Engineer: The target is an SMI1/KNR4 family protein from Actinomycetes: MTAIAGRALELLRRADIPLGPGLSAQQLQTTEHRFGITFGPDHAALLRQATPRGPGWVDWLGNPEEVRQRLALPLEGVLFDVRENAFWPDRWGPRPASKPAALQKAREHLARVPVLLPVYGHRFLPAAPAGTGSPVFSVHQTDVIYYGVDLADYIAREFLPPTGPPLTSPTARIDFWSDLAEAGPTTRFW

The starting design is a 66-residue minibinder: MSDKERFKEIIRKIRNGTATEEDLEEFREIGEKLGVPQRKVNKLIDFRRGEFFRDLAEKIMRHFLQ

Predicted complex (target, then binder):
């Protein structure tokens, strides 16, 4: 149990979110193997204690095709913007002239970015090796927005009445995704 | 009404489902005047409602309308 996961669980209970049993260690390990993922520490610790239920939540033990569709959303969205909206960050170097070549090069770059795992709706947490205190992102194509400085902050902001200041940039940065979340009018691809 | 105020008004009409095609054309034109990238304006029009619309609209208003 991380402190952030413990706080997130308390907030979920305060928000009256339906909670099923936590995943056993074996269930978590089987899930990670099945989908080729490794949950970050706050995410894993929460799922070991409770499984949030209802529309928008992930049923990790349910239909694997539905889980795979959720898992694919961030990269499919970026590739959509590469294809349809001229998305090409400077760090990728020159954009290839043809669409098929650009998409292939983008896939090569995206294979090396941190993996994002679904939490609720279009909100995502980074997978390992991202550590405790990773931010939560809303992800639609390349329009990426911070939804919490960590998992607990996210749960509070999503499901409980607002009580604090507006969200500012988190201290923990996640390569690529934080660049998109912090992009604005002066960013070439924005 | 200023361009900024009209842009915000059309955002409200899109969110509540009352924006006409004429409103959307004006929205694109005003967005261009305000320097909002057309791809962002088009995403607002395409998604129209929900949390993505709200969050993108708030990000745009923060950058261009404050």
């Amino acid at each position: 149990m991380t402190a952030i996961a413990g706080r997130a669980l308390e907030l979920l209970r305060r928000a009256d979110i339906p909670l099923g049993p936590g995943l056993s260690a074996q269930q978590l390990q089987t899930t990670e193997h099945r989908f080729g993922i490794t949950f970050g520490p706050d995410h894993a610790a929460l799922l070991r204690q409770a499984t949030p239920r209802g529309p928008g939540w992930v049923d990790w033990l349910g239909n694997p095709e539905e889980v795979r569709q959720r898992l694919a959303l961030p990269l499919e969205g970026v590739l959509f913007d590469v294809r349809e909206n001229a998305f090409w960050p400077d760090r990728w170097g020159p954009r290839p002239a043809s669409k098929p070549a650009a998409l292939q090069k983008a896939r090569e770059h995206l294979a090396r970015v941190p993996v994002l795992l679904p939490v609720y709706g279009h909100r995502f947490l980074p997978a390992a090796p991202a550590g405790t205190g990773s931010p939560v992102f809303s992800v639609h194509q390349t329009d990426v927005i911070y939804y919490g400085v960590d998992l607990a902050d996210y749960i509070a902001r999503e499901f409980l009445p607002p009580t604090g200041p507006p969200l500012t940039s988190p201290t923990a940065r996640i390569d690529f995704w934080s660049d998109l979340a912090e992009a604005g009018p002066t960013t070439r691809f924005w | 009404m200023s361009d900024k105020e009209r842009f915000k008004e059309i955002i409200r009409k899109i969110r509540n489902g009352t924006a006409t095609e004429e409103d959307l054309e004006e929205f694109r034109e005003i967005g261009e005047k305000l320097g909002v990238p057309q791809r962002k304006v088009n995403k607002l029009i395409d998604f129209r409602r929900g949390e993505f619309f709200r969050d993108l609209a708030e990000k745009i208003m923060r950058h261009f309308l404050q």

How does it sit?

Analyst: Its third and fourth helices and the loop between them face the target. Binder Lys43 pairs with target Asp81 and Asp143, Phe52 rests on target His140, and several side chains gather around target Trp190. All structures and binding effects here are computational estimates that await experimental testing.

Engineer: The first round changes R39K and K40Y. Keep them or drop them?

Analyst: Drop them; predicted binding suffers. Binder Arg39 hydrogen-bonds to the target backbone at Phe189 and Trp190, and Lys40 forms a salt bridge with Asp143, which neutral tyrosine cannot. The variant has no reliable pose, so the cause is uncertain.

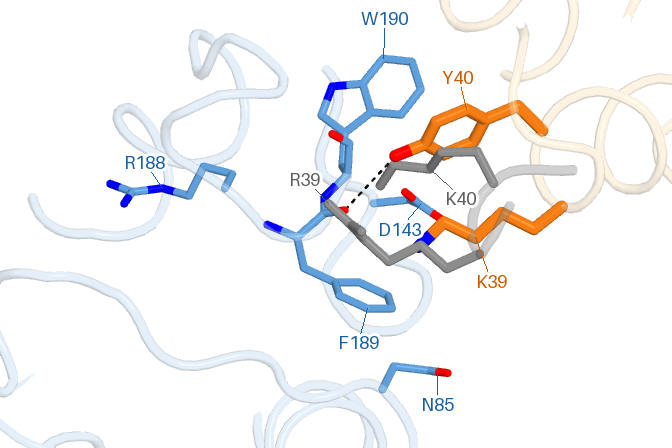
R39K and K40Y near target Asp143, Phe189 and Trp190, with old side chains gray, new ones orange and target residues blue. Here and below, any dashes link polar atoms that lie close in one sampled model; the text counts only contacts that most of the models share.

Engineer: Is the variant with P37I and F64H predicted to bind better?

Analyst: No, predicted worse. Binder Pro37 and Phe64 both lie against target Trp190. Losing proline's rigidity or making position 64 more polar could disturb that, but no dependable pose emerges.

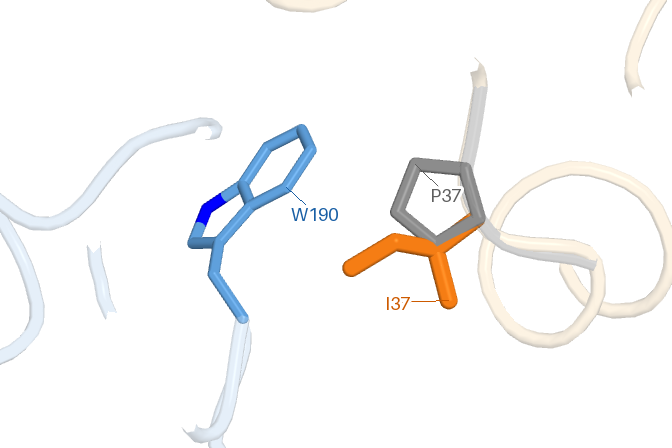
P37I beside target Trp190, with the variant laid onto the earlier pose.

Engineer: Were the binder to carry K59H and I60L, how would it fare?

Analyst: Likely worse than the incumbent, still the starting design. Binder Lys59 hydrogen-bonds to the backbone of target Ala181 and Ala183, while Ile60 only grazes Trp190. Histidine may lack lysine's reach, though the variant's placement is unresolved.

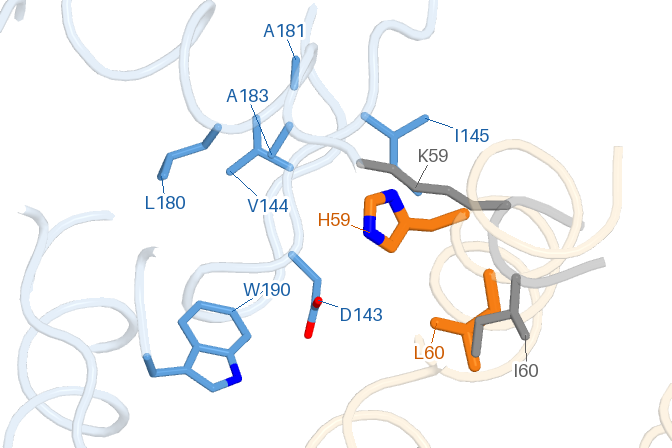
K59H and I60L near target Ala181, Ala183 and Trp190.

Engineer: Do F52R and H63D make a weaker binder?

Analyst: Yes, weaker in the prediction. Binder Phe52 covers target His140 and Asp143, and His63 meets Pro185. Both replacements put charge at packing contacts, a possible cost, but there is no trustworthy pose to inspect.

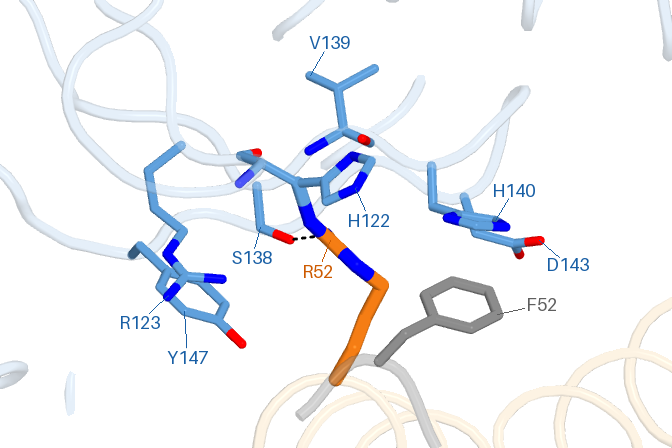
F52R near target Arg123, His140 and Asp143.

Engineer: Would you keep or drop R39I with D55W?

Analyst: Drop it; modelled binding declines. Isoleucine cannot make Arg39's side-chain hydrogen bonds, and bulky tryptophan replaces binder Asp55, which hydrogen-bonds to target Tyr147. Where this variant sits is unclear.

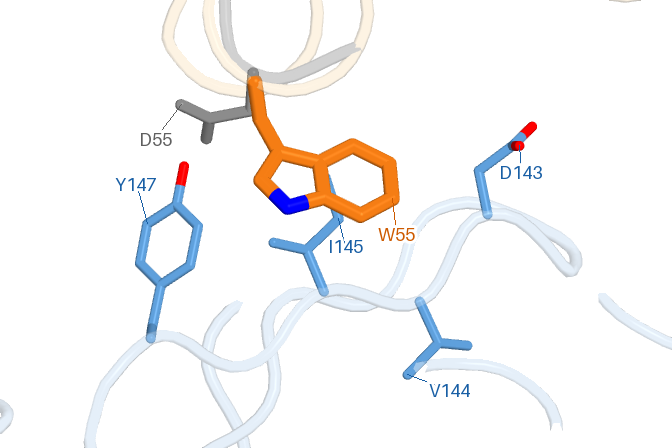
D55W near target Ile145 and Tyr147, with the variant laid onto the earlier pose.

Engineer: Do F52M and F53P give the better binder?

Analyst: Yes, predicted far better, and both enter the incumbent. In the binder's loop, Met52 retains the packing against target His140 and Asp143. Phe53 has no consistent contact, whereas Pro53 meets target His122 and His140. The pose shifts: binder Lys4, Phe7 and Leu34 reach Trp190 as Pro37 and Arg39 lose contacts there. Proline may shape the loop to fit the histidines, though the changes share the credit.

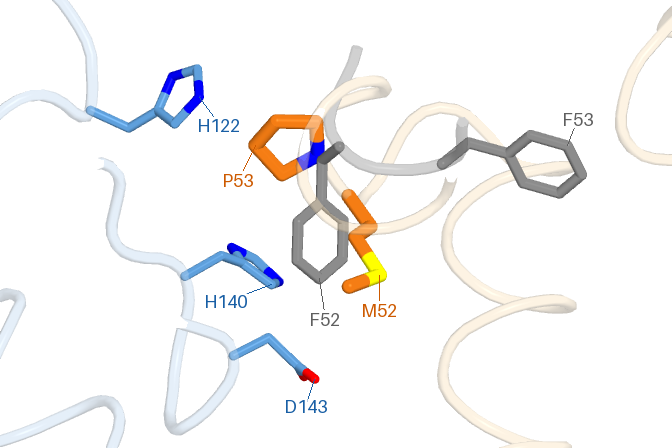
F52M and F53P near target His122, His140 and Asp143, with the old binder laid onto the new pose.

Engineer: How would K43Q with L56Y fare against that incumbent?

Analyst: Likely far worse, with no credible pose. Glutamine cannot form Lys43's salt bridges to target Asp81 and Asp143. Binder Leu56, in helix 4, nestles against the target strands from Ser138 to Ile145, where tyrosine may be too large. Either could be responsible.

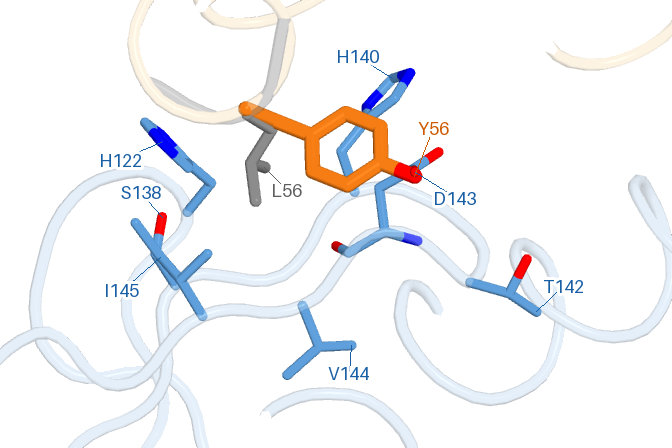
L56Y near target Ser138, His140 and Ile145, with the variant laid onto the earlier pose.

Engineer: Does H63F weaken binding?

Analyst: No, it is predicted stronger, and Phe63 joins the incumbent. It keeps histidine's contacts with target Pro185 and Trp190 and adds Gly184, suggesting that a nonpolar ring suits this loop. Binder Arg39 also regains its hydrogen bonds to the target backbone, while Lys4, Phe7 and Leu34 leave Trp190.

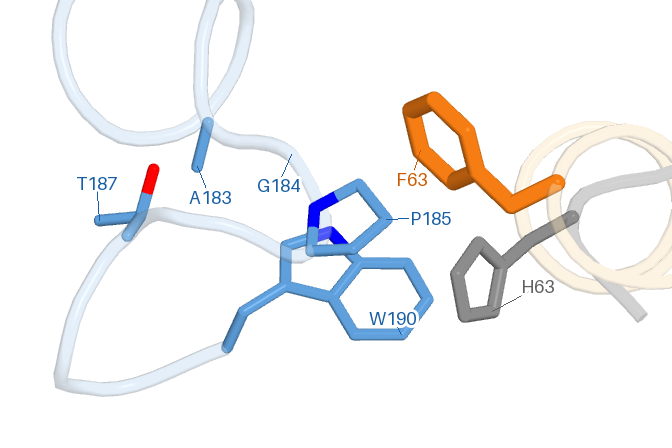
H63F beside target Gly184, Pro185 and Trp190.

Engineer: Keep or drop K40M with K59L?

Analyst: Drop it; predicted binding suffers badly. Binder Met40 trades a salt bridge to target Asp143 for packing on Pro185 and Phe189. In the incumbent, Lys59 hydrogen-bonds to the backbone of target Val144, Leu180, Ala181 and Ala183, whereas Leu59 merely brushes Ile145. Leaving those carbonyls without their partner is plausibly the larger cost.

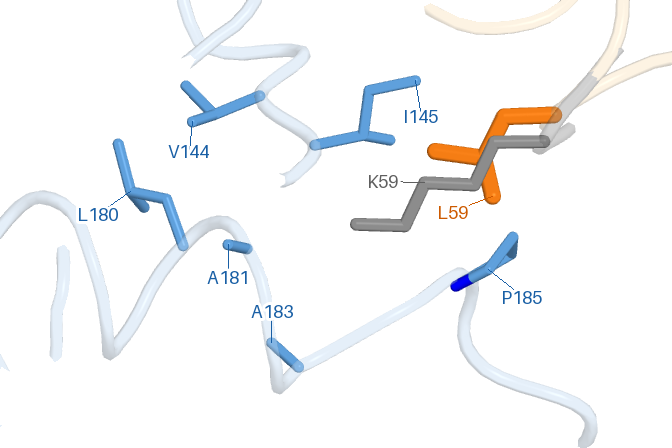
K59L near target Val144, Ile145, Leu180, Ala181 and Ala183.

Engineer: Is M52Y with F63L predicted to be better?

Analyst: No, predicted far worse. Binder Tyr52 keeps its packing and adds a hydrogen bond to target Asp143. Leu63 holds Pro185 but loses Gly184 and Trp190. The smaller side chain may cover that loop poorly, but this round cannot separate the changes.

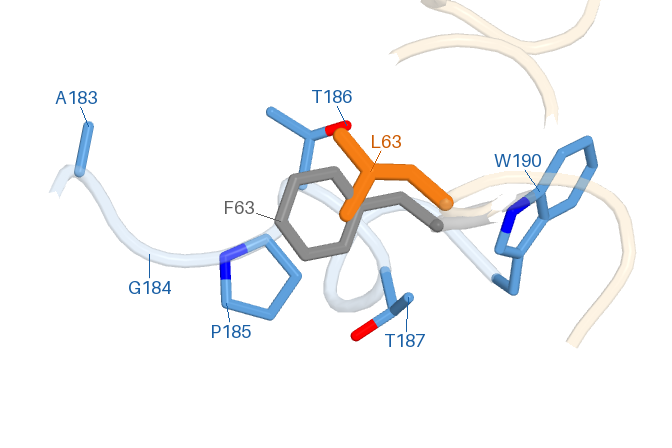
F63L near target Gly184, Pro185 and Trp190.

Engineer: Were it to carry F7M and K40L, how would it compare?

Analyst: Likely better, and both carry forward. Binder Leu40 gives up the Asp143 salt bridge and Trp190 contact to lie against target Pro185, while Phe63 gains Thr186. Position 7, in helix 1, has no lasting target contact before or after. Nonpolar packing around Pro185 may explain the gain, though an indirect effect of Met7 remains possible.

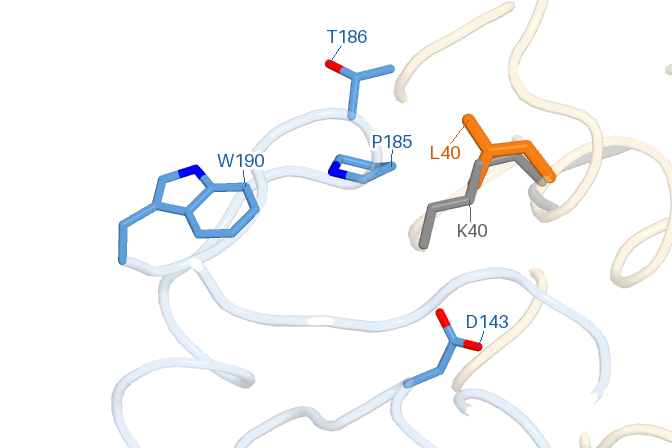
K40L near target Asp143, Pro185 and Thr186.

Engineer: Do D55E and L56I weaken it?

Analyst: Yes, it is predicted much weaker. Binder Glu55 keeps Asp55's salt bridge with target Arg123 and hydrogen bond to Ser138, but loses His122. Ile56 exchanges contact with target Val144 for Val139. Side-chain length and branching seem to matter here, even with the chemistry conserved.

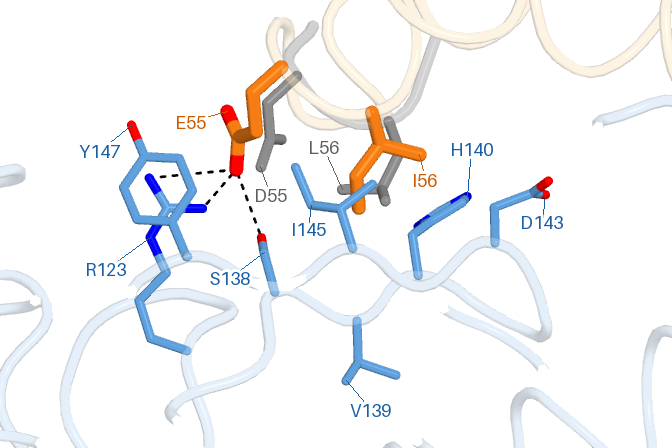
D55E and L56I near target Arg123, Ser138, Val139 and Ile145.

Engineer: Would you keep R39N?

Analyst: Drop it; computed binding falls sharply. In this incumbent, binder Arg39 forms a salt bridge with target Asp143. Asn39 still touches Asn85 but loses that bridge, and Phe63 leaves Thr186. This lone change suggests that arginine's charge and reach matter.

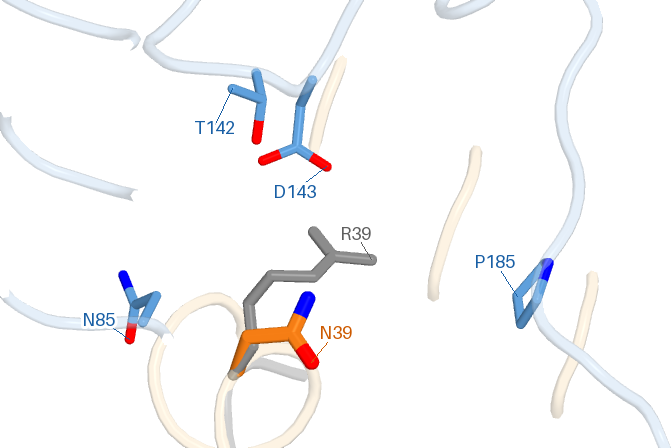
R39N near target Asn85 and Asp143.

Engineer: Is L40Q with E51Q the better binder?

Analyst: No, predicted worse. Binder Gln40 only skims target Pro185 and Thr186, while position 51 hardly reaches His140 either way. Losing leucine's nonpolar packing on Pro185 is the likelier explanation.

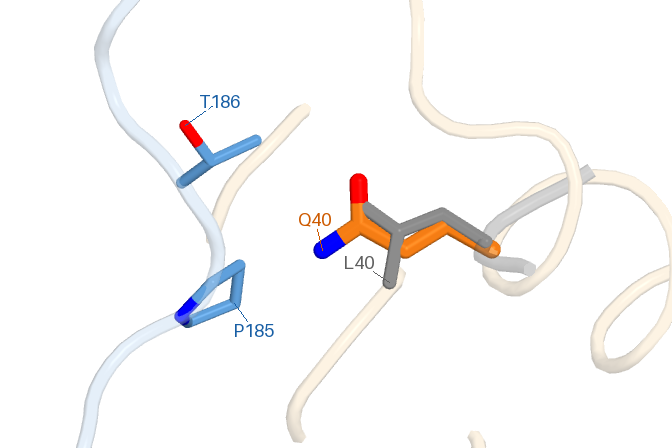
L40Q near target Pro185 and Thr186.

Engineer: How would K59L with F63M fare?

Analyst: Likely far worse than the incumbent. Binder Leu59 packs against target Ile145 but cannot supply lysine's hydrogen bonds. Met63 keeps Pro185 and trades Thr186 for Thr187 and Phe189. The new packing apparently fails to compensate.

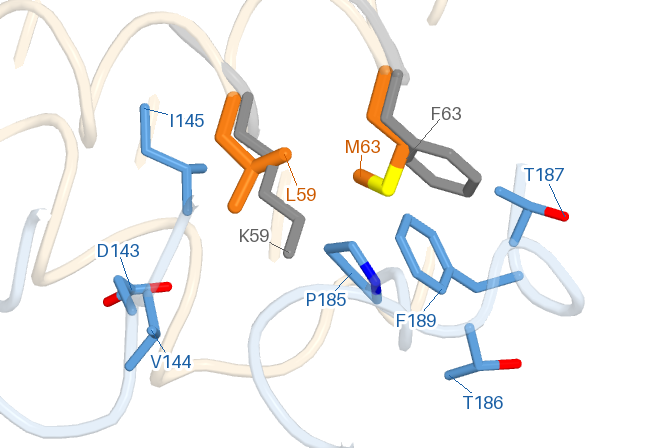
K59L and F63M near target Val144, Ile145, Pro185 and Phe189.

Engineer: Do K59I and F63Q make it weaker?

Analyst: Yes, far weaker as modelled. Binder Ile59 touches target Ile145 and Pro185, again without the backbone hydrogen bonds. Gln63 and Leu40 both lose Pro185. The polar anchor and the nonpolar patch suffer together, so either may contribute.

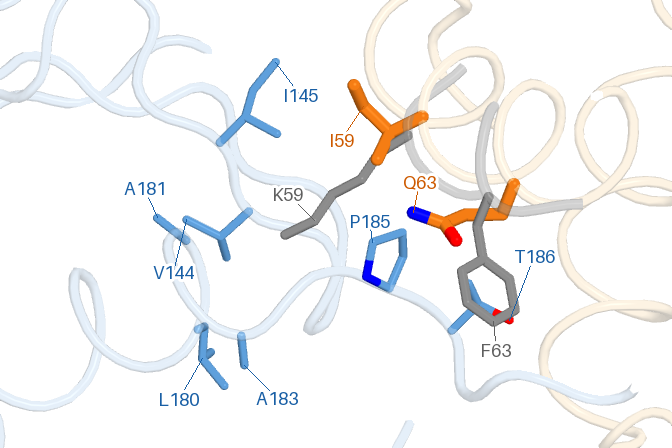
K59I and F63Q near target Ile145, Ala181, Pro185 and Thr186.

Engineer: Keep or drop P53A with L56N?

Analyst: Drop it; predicted binding is much poorer, and the pose is uncertain. Alanine lacks the ring that binder Pro53 sets against target His122 and His140. Asparagine puts a polar group where Leu56 meets target Val144 and Ile145. Either could unseat the binder.

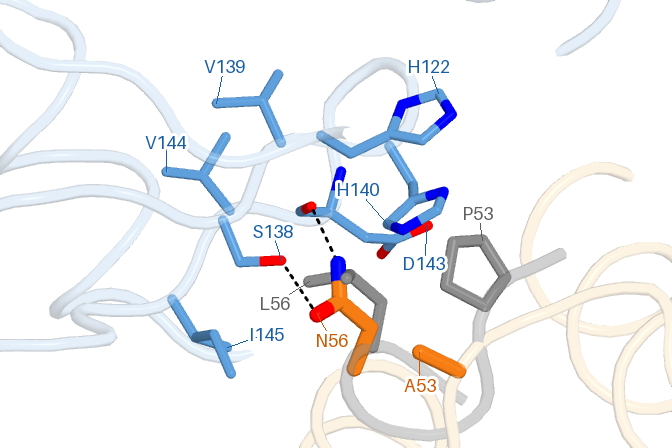
P53A and L56N near target His122, His140, Val144 and Ile145.

Engineer: Is M52Y alone predicted to be better?

Analyst: No, predicted far worse. Binder Tyr52 stays on target His140 and swaps packing on Asp143 for a hydrogen bond, while binder Asn42 loses its hydrogen bond to target Asn85. Flexible methionine may fit better than a rigid ring. Tyrosine could therefore account for the earlier result with F63L, leaving leucine's effect unknown.

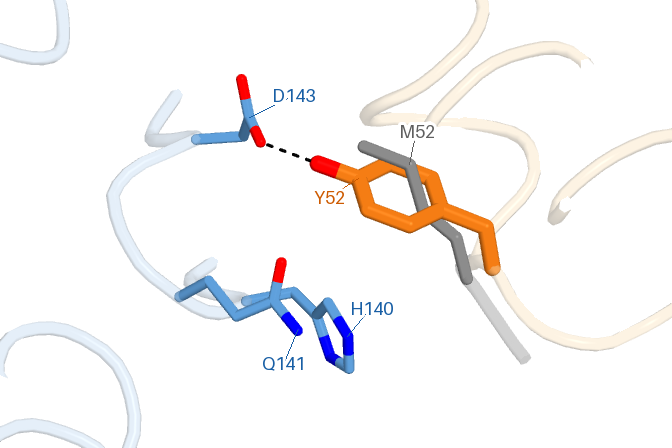
M52Y near target His140, Gln141 and Asp143.

Engineer: Which design is best overall?

Analyst: The one carrying F7M, K40L, F52M, F53P and H63F: MSDKERMKEIIRKIRNGTATEEDLEEFREIGEKLGVPQRLVNKLIDFRRGEMPRDLAEKIMRFFLQ

It is predicted to bind far better than the start, with a confidently modelled interface.

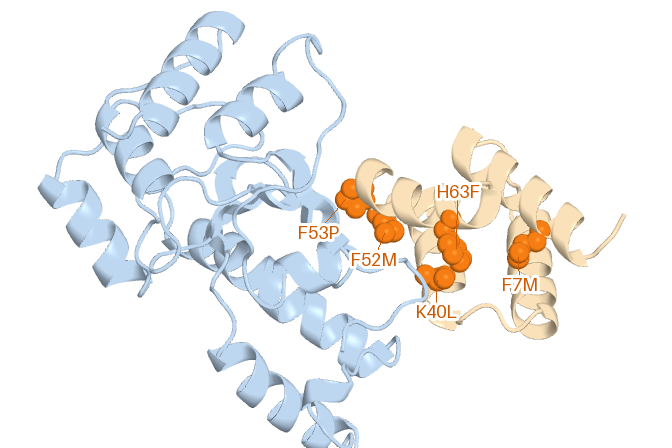
The final complex, with the target pale blue, the binder pale orange and side chains that differ from the start as orange spheres.

Engineer: What does this target want from a binder?

Analyst: The predictions favor long, positive side chains at binder positions 39 and 43, facing target Asp143 and, for Lys43, Asp81. They favor Lys59 donating hydrogen bonds to the target backbone, and a short acid, Asp55, beside target His122, Arg123 and Ser138. For packing, they favor Met52 and Pro53 against the target's histidines, Leu56 on its strands, and Leu40 and Phe63 around Pro185.

They disfavor asparagine at 39 and tyrosine at 52, each tried alone. Paired changes also argue, less directly, against replacing Lys59 or Leu56, lengthening Asp55, or putting polar side chains at 40 and 63 in the final design.